Mutating a nanobody against a CZB domain protein

The target, a CZB domain-containing protein from Paracoccaceae: MNETLHTALRQAIGAHFSWQLHLKSGIDTGKAPMPLDQASACDCCDFGKWLAAPEQKAALGESVQFRVIDRLHREFHLCAGRVVEQIALGDLEAAHRLLETEFKPQSEHLVAGLSKWLREAGRGEAA

The starting binder, a nanobody of 118 residues: QVQLVESGGGLVQAGGSLRLSCVVSGSIFSTDIMGWYRQAPGKQRELVAAILSGGSTFYVDSVKGRFTISKDNAKKTVYLQMNSLKPEDTADYFCNLMPGPLSGKQVWGQGTQVTVSS

Predicted structure:
């Protein structure tokens, strides 16, 4: 049962870290890597769907880690959406500026938070 | 199903070179990232280099100018050429296939050990 938390956190770290590379590729090619609405919505990715599930909210919804990650994850996707929007509009200079100055710090914050939660959950008896 | 098999690790003296290979079985990678990660003892796995199907490459600062990632689509193989190796490059090196950004599922190889002696 609690292996699902470990698995979800490991997958989320890898997936959300990889967004930097997908956005960079989109800027380099001038082609948005996904539709804007899918980038901006925090419930289109596998981790977002996992966070929104009723069982997670029931088991974890009051934990500090869950609430912090839920917020950072929403902010991550809002920031990702801004970059995708500029790529889609063809303003690649603005997209690059947003990637470097806004998205990368937000992504680092989320990945660090996920990594901290994974370490805490690895100590055993998570809630 | 996709499988990744790494090879080319070993023991090498500082300043030396190694070439890692990752043979991929399975799907085409039009939107996927292929990459090399490494994990030193007691540390988290970290990205080293990545290549997309369109040829864009990405390197962490600590390996820029020394490491080169490349891809042979006909052989379904991703390479990491490692030159001017340093003891701090000592780690297990893992090949990675990452699907698009909306999926959290990744494919990892078994890893290959690189040890750089001073």
């Amino acid at each position: 049962m609690n292996e699902t938390l470990h698995t979800a956190l490991r997958q989320a770290i890898g997936a959300h870290f990889s967004w930097q590379l997908h956005l960079k590729s989109g800027i380099d090619t001038g082609k948005a890597p996904m539709p804007l609405d899918q980038a901006s919505a925090c419930d289109c990715c596998d981790f977002g769907k996992w966070l929104a599930a009723p069982e997670q909210k029931a088991a974890l919804g009051e934990s500090v880690q869950f609430r912090v990650i839920d917020r950072l994850h929403r902010e991550f996707h809002l920031c990702a959406g801004r970059v995708v929007e500029q790529i889609a509009l063809g303003d690649l200079e603005a997209a690059h500026r947003l990637l470097e100055t806004e998205f990368k710090p937000q992504s680092e914050h989320l990945v660090a938070g996920l990594s901290k939660w994974l370490r805490e959950a690895g100590r055993g008896e998570a809630a | 199903q996709v499988q990744l098999v790494e090879s080319g690790g070993g023991l090498v003296q500082a300043g030396g070179s190694l070439r890692l290979s990752c043979v991929v079985s399975g799907s085409i990678f039009s939107t996927d990232i292929m990459g090399w990660y490494r994990q030193a003892p007691g540390k988290q796995r970290e990205l080293v280099a990545a290549i997309l199907s369109g040829g864009s490459t990405f390197y962490v600062d600590s390996v820029k100018g020394r490491f080169t990632i490349s891809k042979d689509n006909a052989k379904k193989t991703v390479y990491l050429q490692m030159n001017s190796l340093k003891p701090e490059d000592t780690a297990d090196y893992f090949c990675n296939l990452m699907p698009g950004p909306l999926s959290g599922k990744q494919v990892w190889g078994q890893g290959t050990q690189v040890t750089v002696s001073s």

The site was mostly helical, taking in a stretch of the target from R10 to T29, along with M34, Q38, A39 and C44 through F47. At the start, the binder's I33, L47, L52 and F58 gathered around the target's L21 and its neighbors, while the binder's CDR3 loop reached toward W19 and D46. Residues are numbered sequentially along each chain, without an antibody numbering scheme.

All structures and outcomes here were computed, and none was measured in an experiment. Each trial added mutations to the template, meaning the best design up to that point.

Trial 1 paired T31L in CDR1 with P101L in CDR3, and scored far below the template. The binder's T31 had no stable contact, but P101 had rested against the target's W19, H22 and M34, with a backbone hydrogen bond to W19. The variant could not be placed reliably. Proline restricts the backbone, so replacing it may have loosened the loop, though T31L could also have contributed.

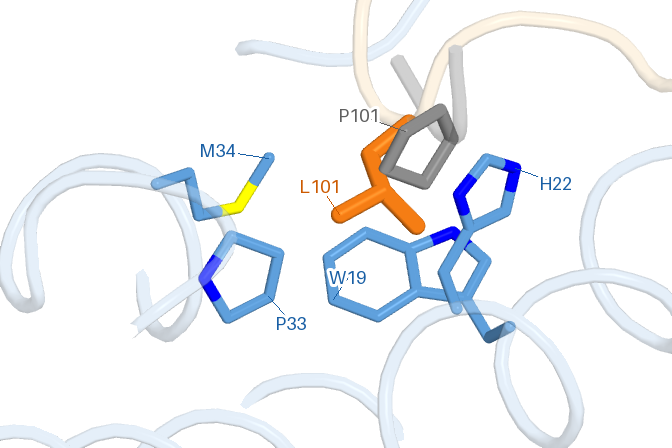
P101L beside the target's W19, H22, P33 and M34, with the old side chain in gray, the new one in orange and target residues in blue. Here and below, any dashes link polar atoms that lie close in one sampled model; some don't hold up in repeat predictions, and the text doesn't count them.

Trial 2 made F58N in CDR2 and L102D in CDR3, for a predicted loss. The binder's F58 had lain against the target's L21 and K24, and L102 against W19, Q38, C44 and C45. The model found no dependable arrangement for the variant. Both mutations made a hydrophobic contact residue polar, and either might have been costly.

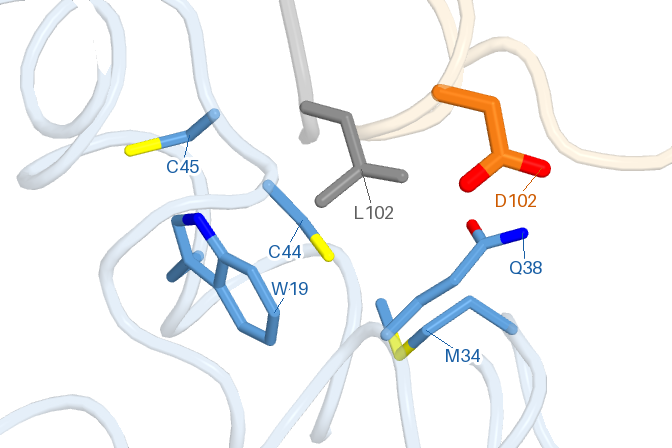
L102D near the target's W19, M34, Q38, C44 and C45.

In trial 3, A50F and L52T, both in CDR2, made predicted binding much weaker. The binder's A50 had only grazed the target's L21, while L52 met S25. Again the binding position was uncertain. Phenylalanine may have crowded the interface, or the shorter threonine may have given up useful contact.

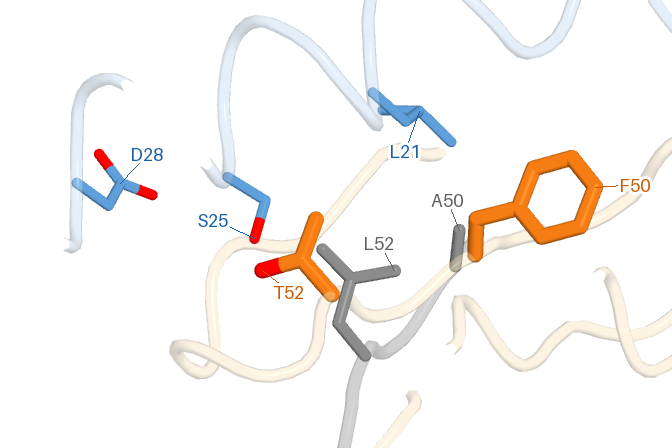
L52T and A50F with the target's L21, S25 and D28.

Trial 4 combined G100L and P101L in CDR3, and the predicted loss was large. The binder's G100 had just brushed the target's H22, and the variant had no trustworthy placement. Sharing P101L with trial 1 cast suspicion on that mutation, although removing glycine's backbone freedom could also have disturbed the loop.

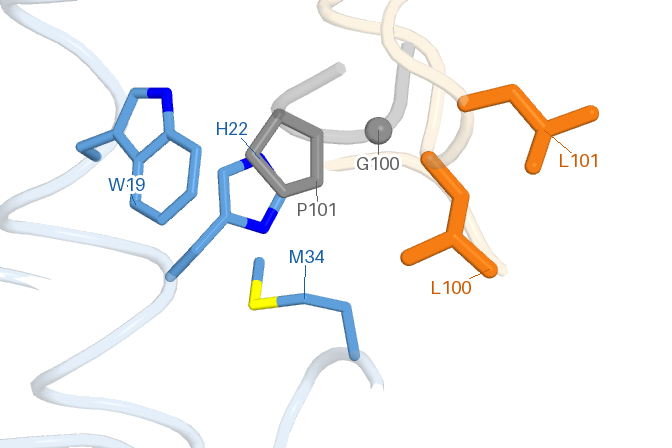
P101L and G100L near the target's W19, H22 and M34, with the variant laid onto the earlier design's pose.

Trial 5 introduced L102F and G104N in CDR3, and scored above the template. The binder's F102 kept leucine's contacts, including a hydrogen bond between its backbone and that of the target's D46, and also reached the target's M34. N104 retained glycine's backbone bond to D46, leaned against that residue and hydrogen-bonded to the target's Q11. Elsewhere, the binder's L52 and S56 gained contacts while Q106 drew away from the target's G14. Either larger side chain could have helped by filling space, and both were carried into the new template.

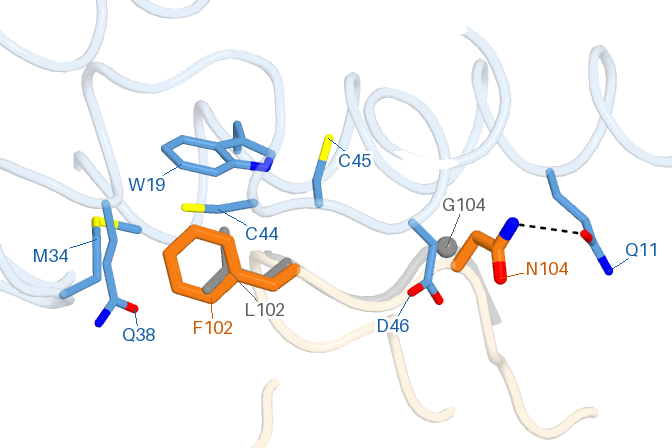
L102F and G104N among the target's Q11, W19, M34, Q38, C44, C45 and D46.

Trial 6, with G54I in CDR2 and F102L in CDR3, was inferior by the score. The binder's I54 met the target's D28 and T29, where glycine had offered little. Going back to leucine at 102, however, gave up the target's W19 and M34. This suggested that the aromatic ring mattered, although G54I was not tested separately.

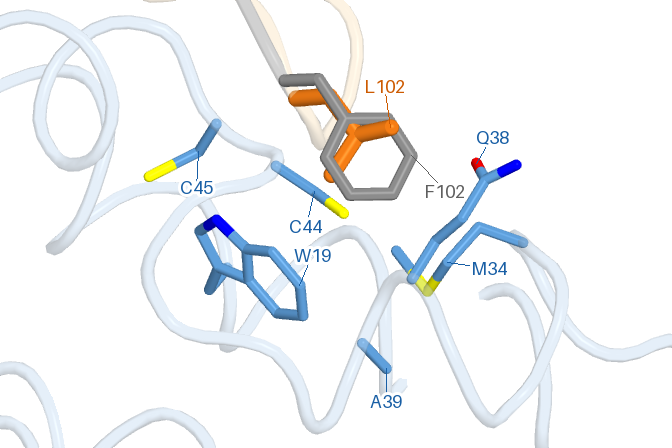
F102L beside the target's W19, M34, Q38, A39, C44 and C45.

Trial 7 brought G54R in CDR2 and Q106F in CDR3, which together were predicted to be harmless. The binder's R54 touched the target's T29, and F106 covered G14 and A15 where glutamine had hardly reached, while the binder's S56 eased away from the target's D28. The added contacts brought no net benefit, and the template stayed.

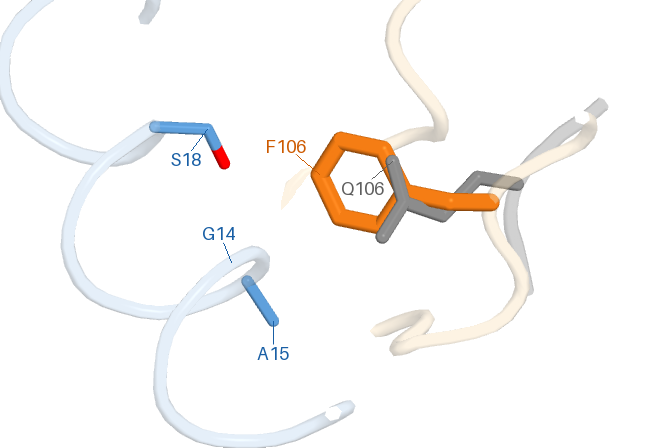
Q106F near the target's G14, A15 and S18.

Trial 8 tested S53Q in CDR2 with P101M in CDR3, and was far inferior by the score. The binder's Q53 lost serine's hydrogen bond to the target's S25. M101 preserved proline's contacts and even extended to the target's L23 and P33. The lost bond may have been responsible, but the result also fit the idea that proline's rigidity mattered more than a longer reach.

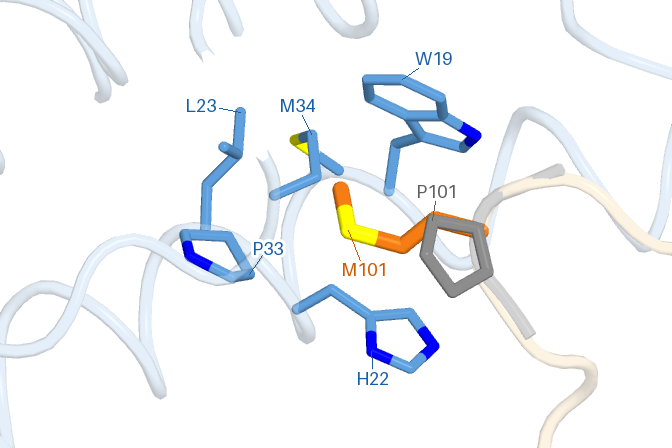
P101M with the target's W19, H22, L23, P33 and M34.

In trial 9, S56N alone in CDR2 was predicted to be harmful. The binder's serine had donated a hydrogen bond to the target's D28, whereas asparagine made only glancing contact. The binder's L52 also lost the target's K24. Asparagine can donate hydrogen bonds too, but its geometry apparently suited this spot less well than the short hydroxyl did.

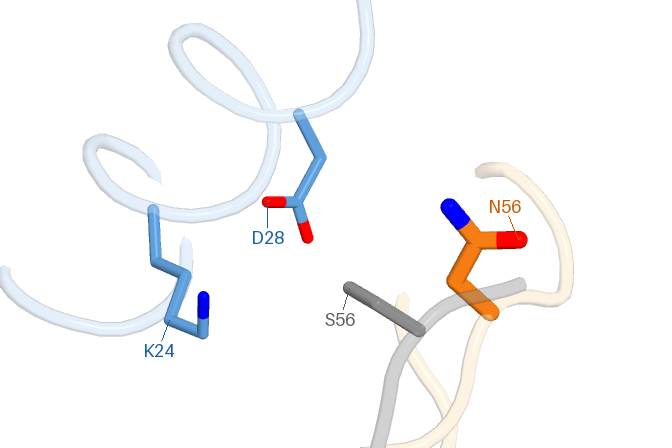
S56N beside the target's K24 and D28.

Trial 10 joined L52I in CDR2 to F102Q in CDR3, and predicted binding was weaker. The binder's I52 kept the target's K24 and S25 but lost L21. Q102 formed a hydrogen bond to the backbone of the target's Q38, while abandoning W19 and M34. A polar bond may have been a poor exchange for hydrophobic contact, though the two mutations' effects could not be separated.

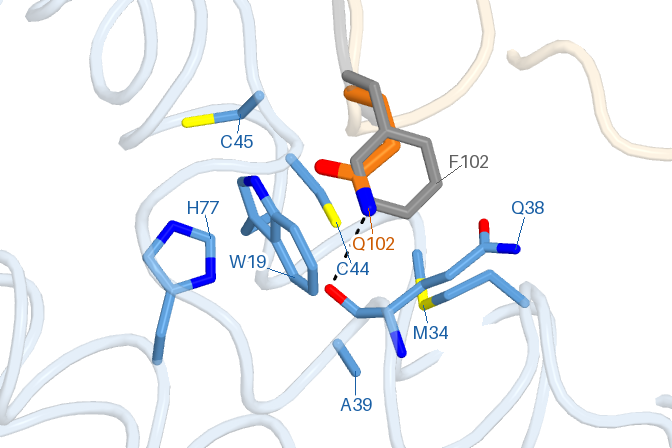
F102Q among the target's W19, M34, Q38, A39, C44, C45 and H77.

Trial 11 made M34L in the binder's CDR1 and M98L in its CDR3, for a predicted gain. The binder's position 34 had no lasting target contact with either side chain. L98 kept methionine's contact with the target's L21 and added S18. Nearby contacts shifted too: the binder's F58 gained the target's F17, while I33 and L52 let go of L21 and S56 sat less closely against D28. The less flexible leucine may have fitted the helix better at 98, or L34 may have helped from within the nanobody. Both joined the template.

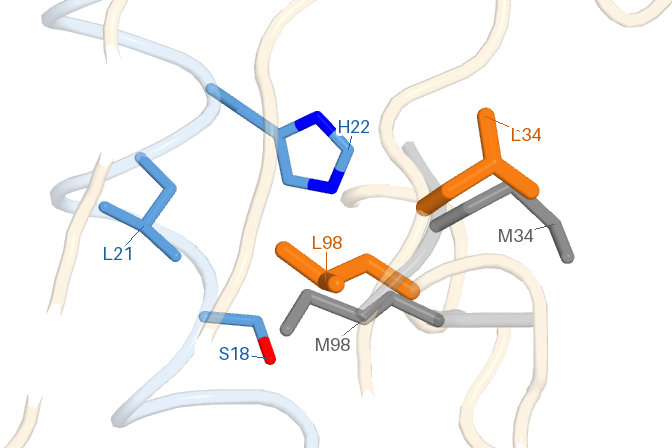
M98L and M34L in the binder, with the target's S18, L21 and H22.

Trial 12, S56R in CDR2 with G100L in CDR3, scored below the template. The binder's R56 replaced serine's hydrogen bond to the target's D28 with a salt bridge. L100, like glycine, only skimmed the target's H22, and the binder's P99 gained a backbone bond to S18. These contacts did not explain the loss, which could have come from a strained loop or the cost of ordering a long arginine.

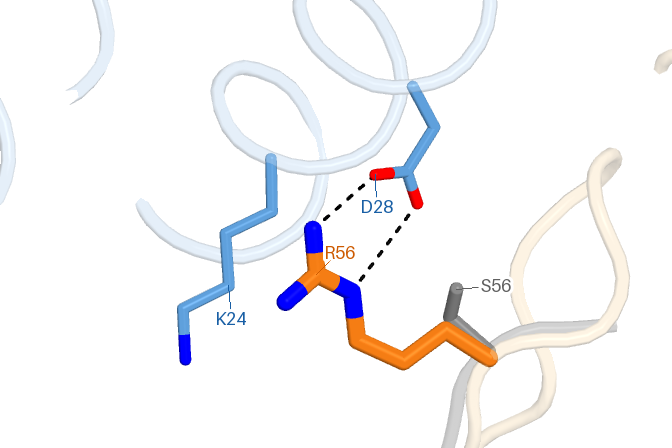
S56R near the target's K24 and D28.

Trial 13 paired I33V in CDR1 with K105R in CDR3, and was predicted to be very harmful. Valine, one carbon shorter, lost the contact that the binder's I33 had made with the target's H22. R105 lost lysine's faint touch on the target's D46, and the binder's L52 slipped off S25. The shortened side chain at 33 seemed the likelier cause, but it was not isolated.

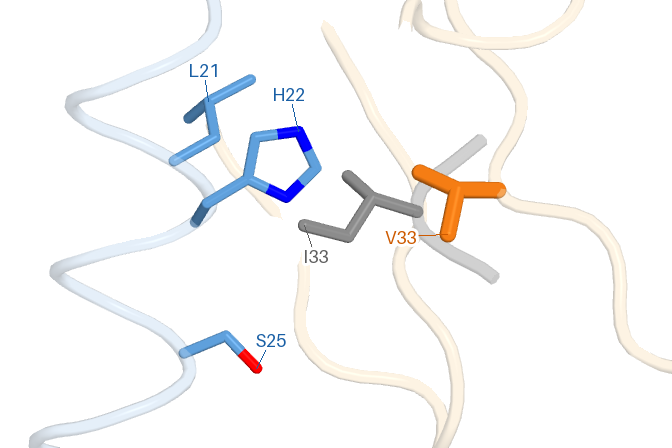
I33V beside the target's L21, H22 and S25.

With F58T in CDR2 and P99V in CDR3, trial 14 gave a predicted loss. The binder's F58 had covered the target's F17 and L21, whereas threonine scarcely reached L21 and K24. V99 kept the backbone bond to the target's H22 but lost proline's contact with S18. The binder's I33 and L52 regained L21, which apparently did not make up for the missing rings.

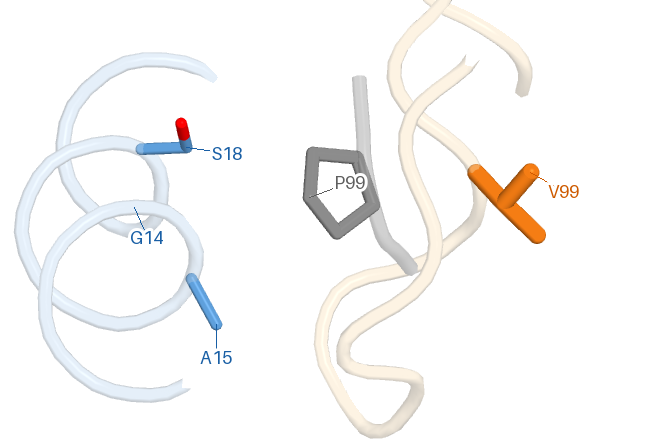
P99V near the target's G14, A15 and S18.

Trial 15 changed L52F in CDR2 and F102V in CDR3, and proved inferior by the score. The binder's F52 added the target's L21 to its contacts, and N104 picked up A15. V102 kept only the backbone bond to the target's D46, losing all of phenylalanine's side-chain contacts. Valine was probably too small for that patch, which left the merit of L52F unresolved.

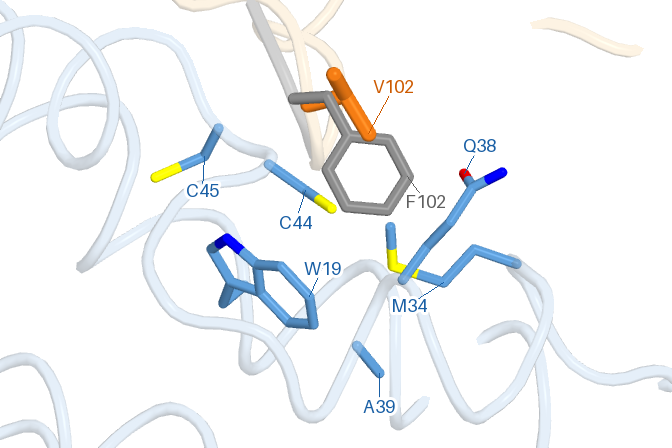
F102V with the target's W19, M34, Q38, A39, C44 and C45.

Trial 16 made L52I by itself in CDR2, and predicted binding was much weaker. The binder's I52 still met the target's S25 but no longer reached K24. Isoleucine has the same size as leucine and branches closer to the backbone, so shape was the likely problem. One lost contact only partly explained so large a drop.

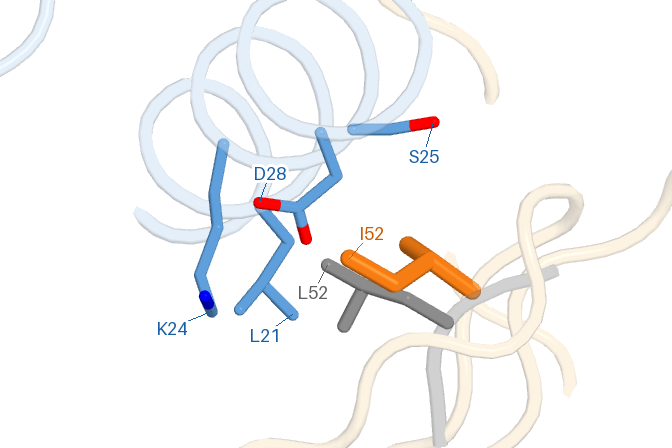
L52I beside the target's L21, K24, S25 and D28.

In trial 17, the CDR3 mutation N104Y scored far above the template. The binder's Y104 gave up asparagine's hydrogen bond to the target's Q11, but still lay against Q11 and D46 and kept the backbone bond to D46. It also reached the target's A15, C45 and F47, and hydrogen-bonded to the F47 backbone. Tyrosine probably suited this spot because its ring could bridge two segments of the target while its hydroxyl found a polar partner. This variant became the template.

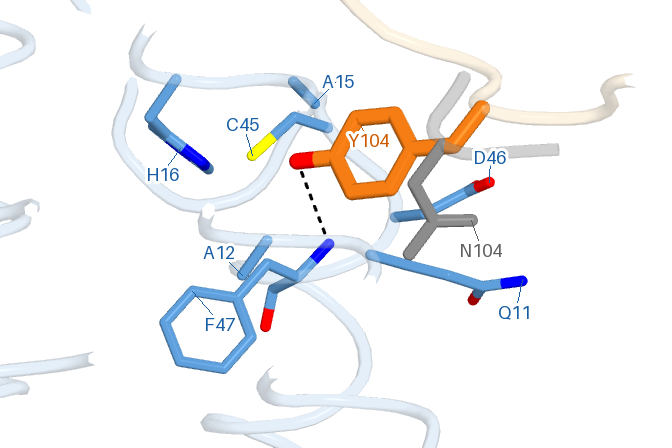
N104Y among the target's Q11, A12, A15, H16, C45, D46 and F47.

Trial 18 combined S56D in CDR2 with L98I in CDR3, and scored about level with the template. The binder's D56 traded the hydrogen bond to the target's D28 for a salt bridge with K24, which left it near D28's like charge. I98 added the target's H22, while the binder's I33 lost H22 and S53 lost its bond to S25. The gains and losses may have canceled, and neither mutation was kept.

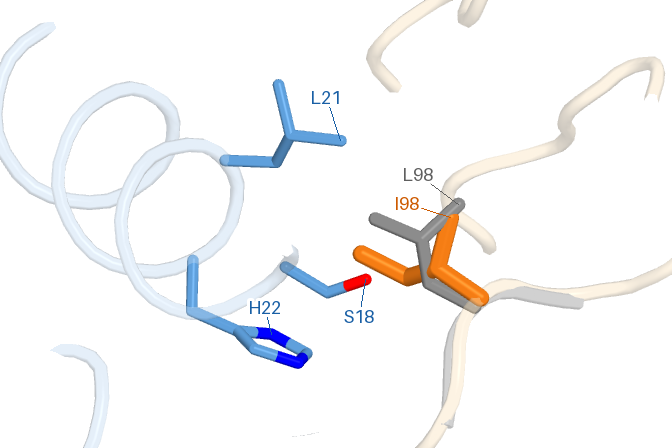
L98I near the target's S18, L21 and H22.

The best design overall came from trial 17. It carried M34L, M98L, L102F and G104Y relative to the start, scored far above that starting design and had a confidently predicted interface.

Its sequence: QVQLVESGGGLVQAGGSLRLSCVVSGSIFSTDILGWYRQAPGKQRELVAAILSGGSTFYVDSVKGRFTISKDNAKKTVYLQMNSLKPEDTADYFCNLLPGPFSYKQVWGQGTQVTVSS

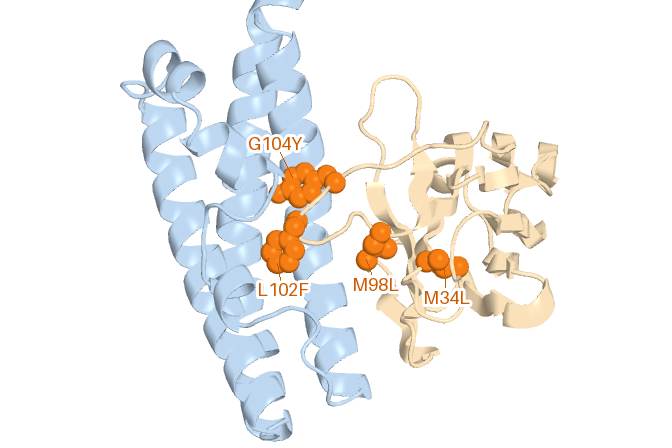
The final complex, with the target in pale blue, the binder in pale orange and side chains that differ from the start as orange spheres.

For this target, the predictions favored a CDR3 carrying two aromatic side chains, with backbone hydrogen bonds to the target's W19, H22 and D46. The clearest evidence was for tyrosine at binder position 104, spanning the target's Q11, A15 and C45 through F47. At 102, phenylalanine covering the target's W19 and M34 was preferred, and designs with smaller or polar replacements scored lower, though always alongside another mutation.

Along the target's F17 to D28 stretch, the predictions favored hydrophobic side chains of the right shape, namely the binder's I33, L52, F58 and L98, together with small hydrogen-bonding serines at 53 and 56. Single mutations argued directly against isoleucine at 52 and asparagine at 56. Paired mutations argued more tentatively against shrinking I33 or F58 and against replacing G100 or the prolines at 99 and 101. Added bulk at 54 and 106 and new salt bridges from 56 brought no predicted gain in the combinations tried.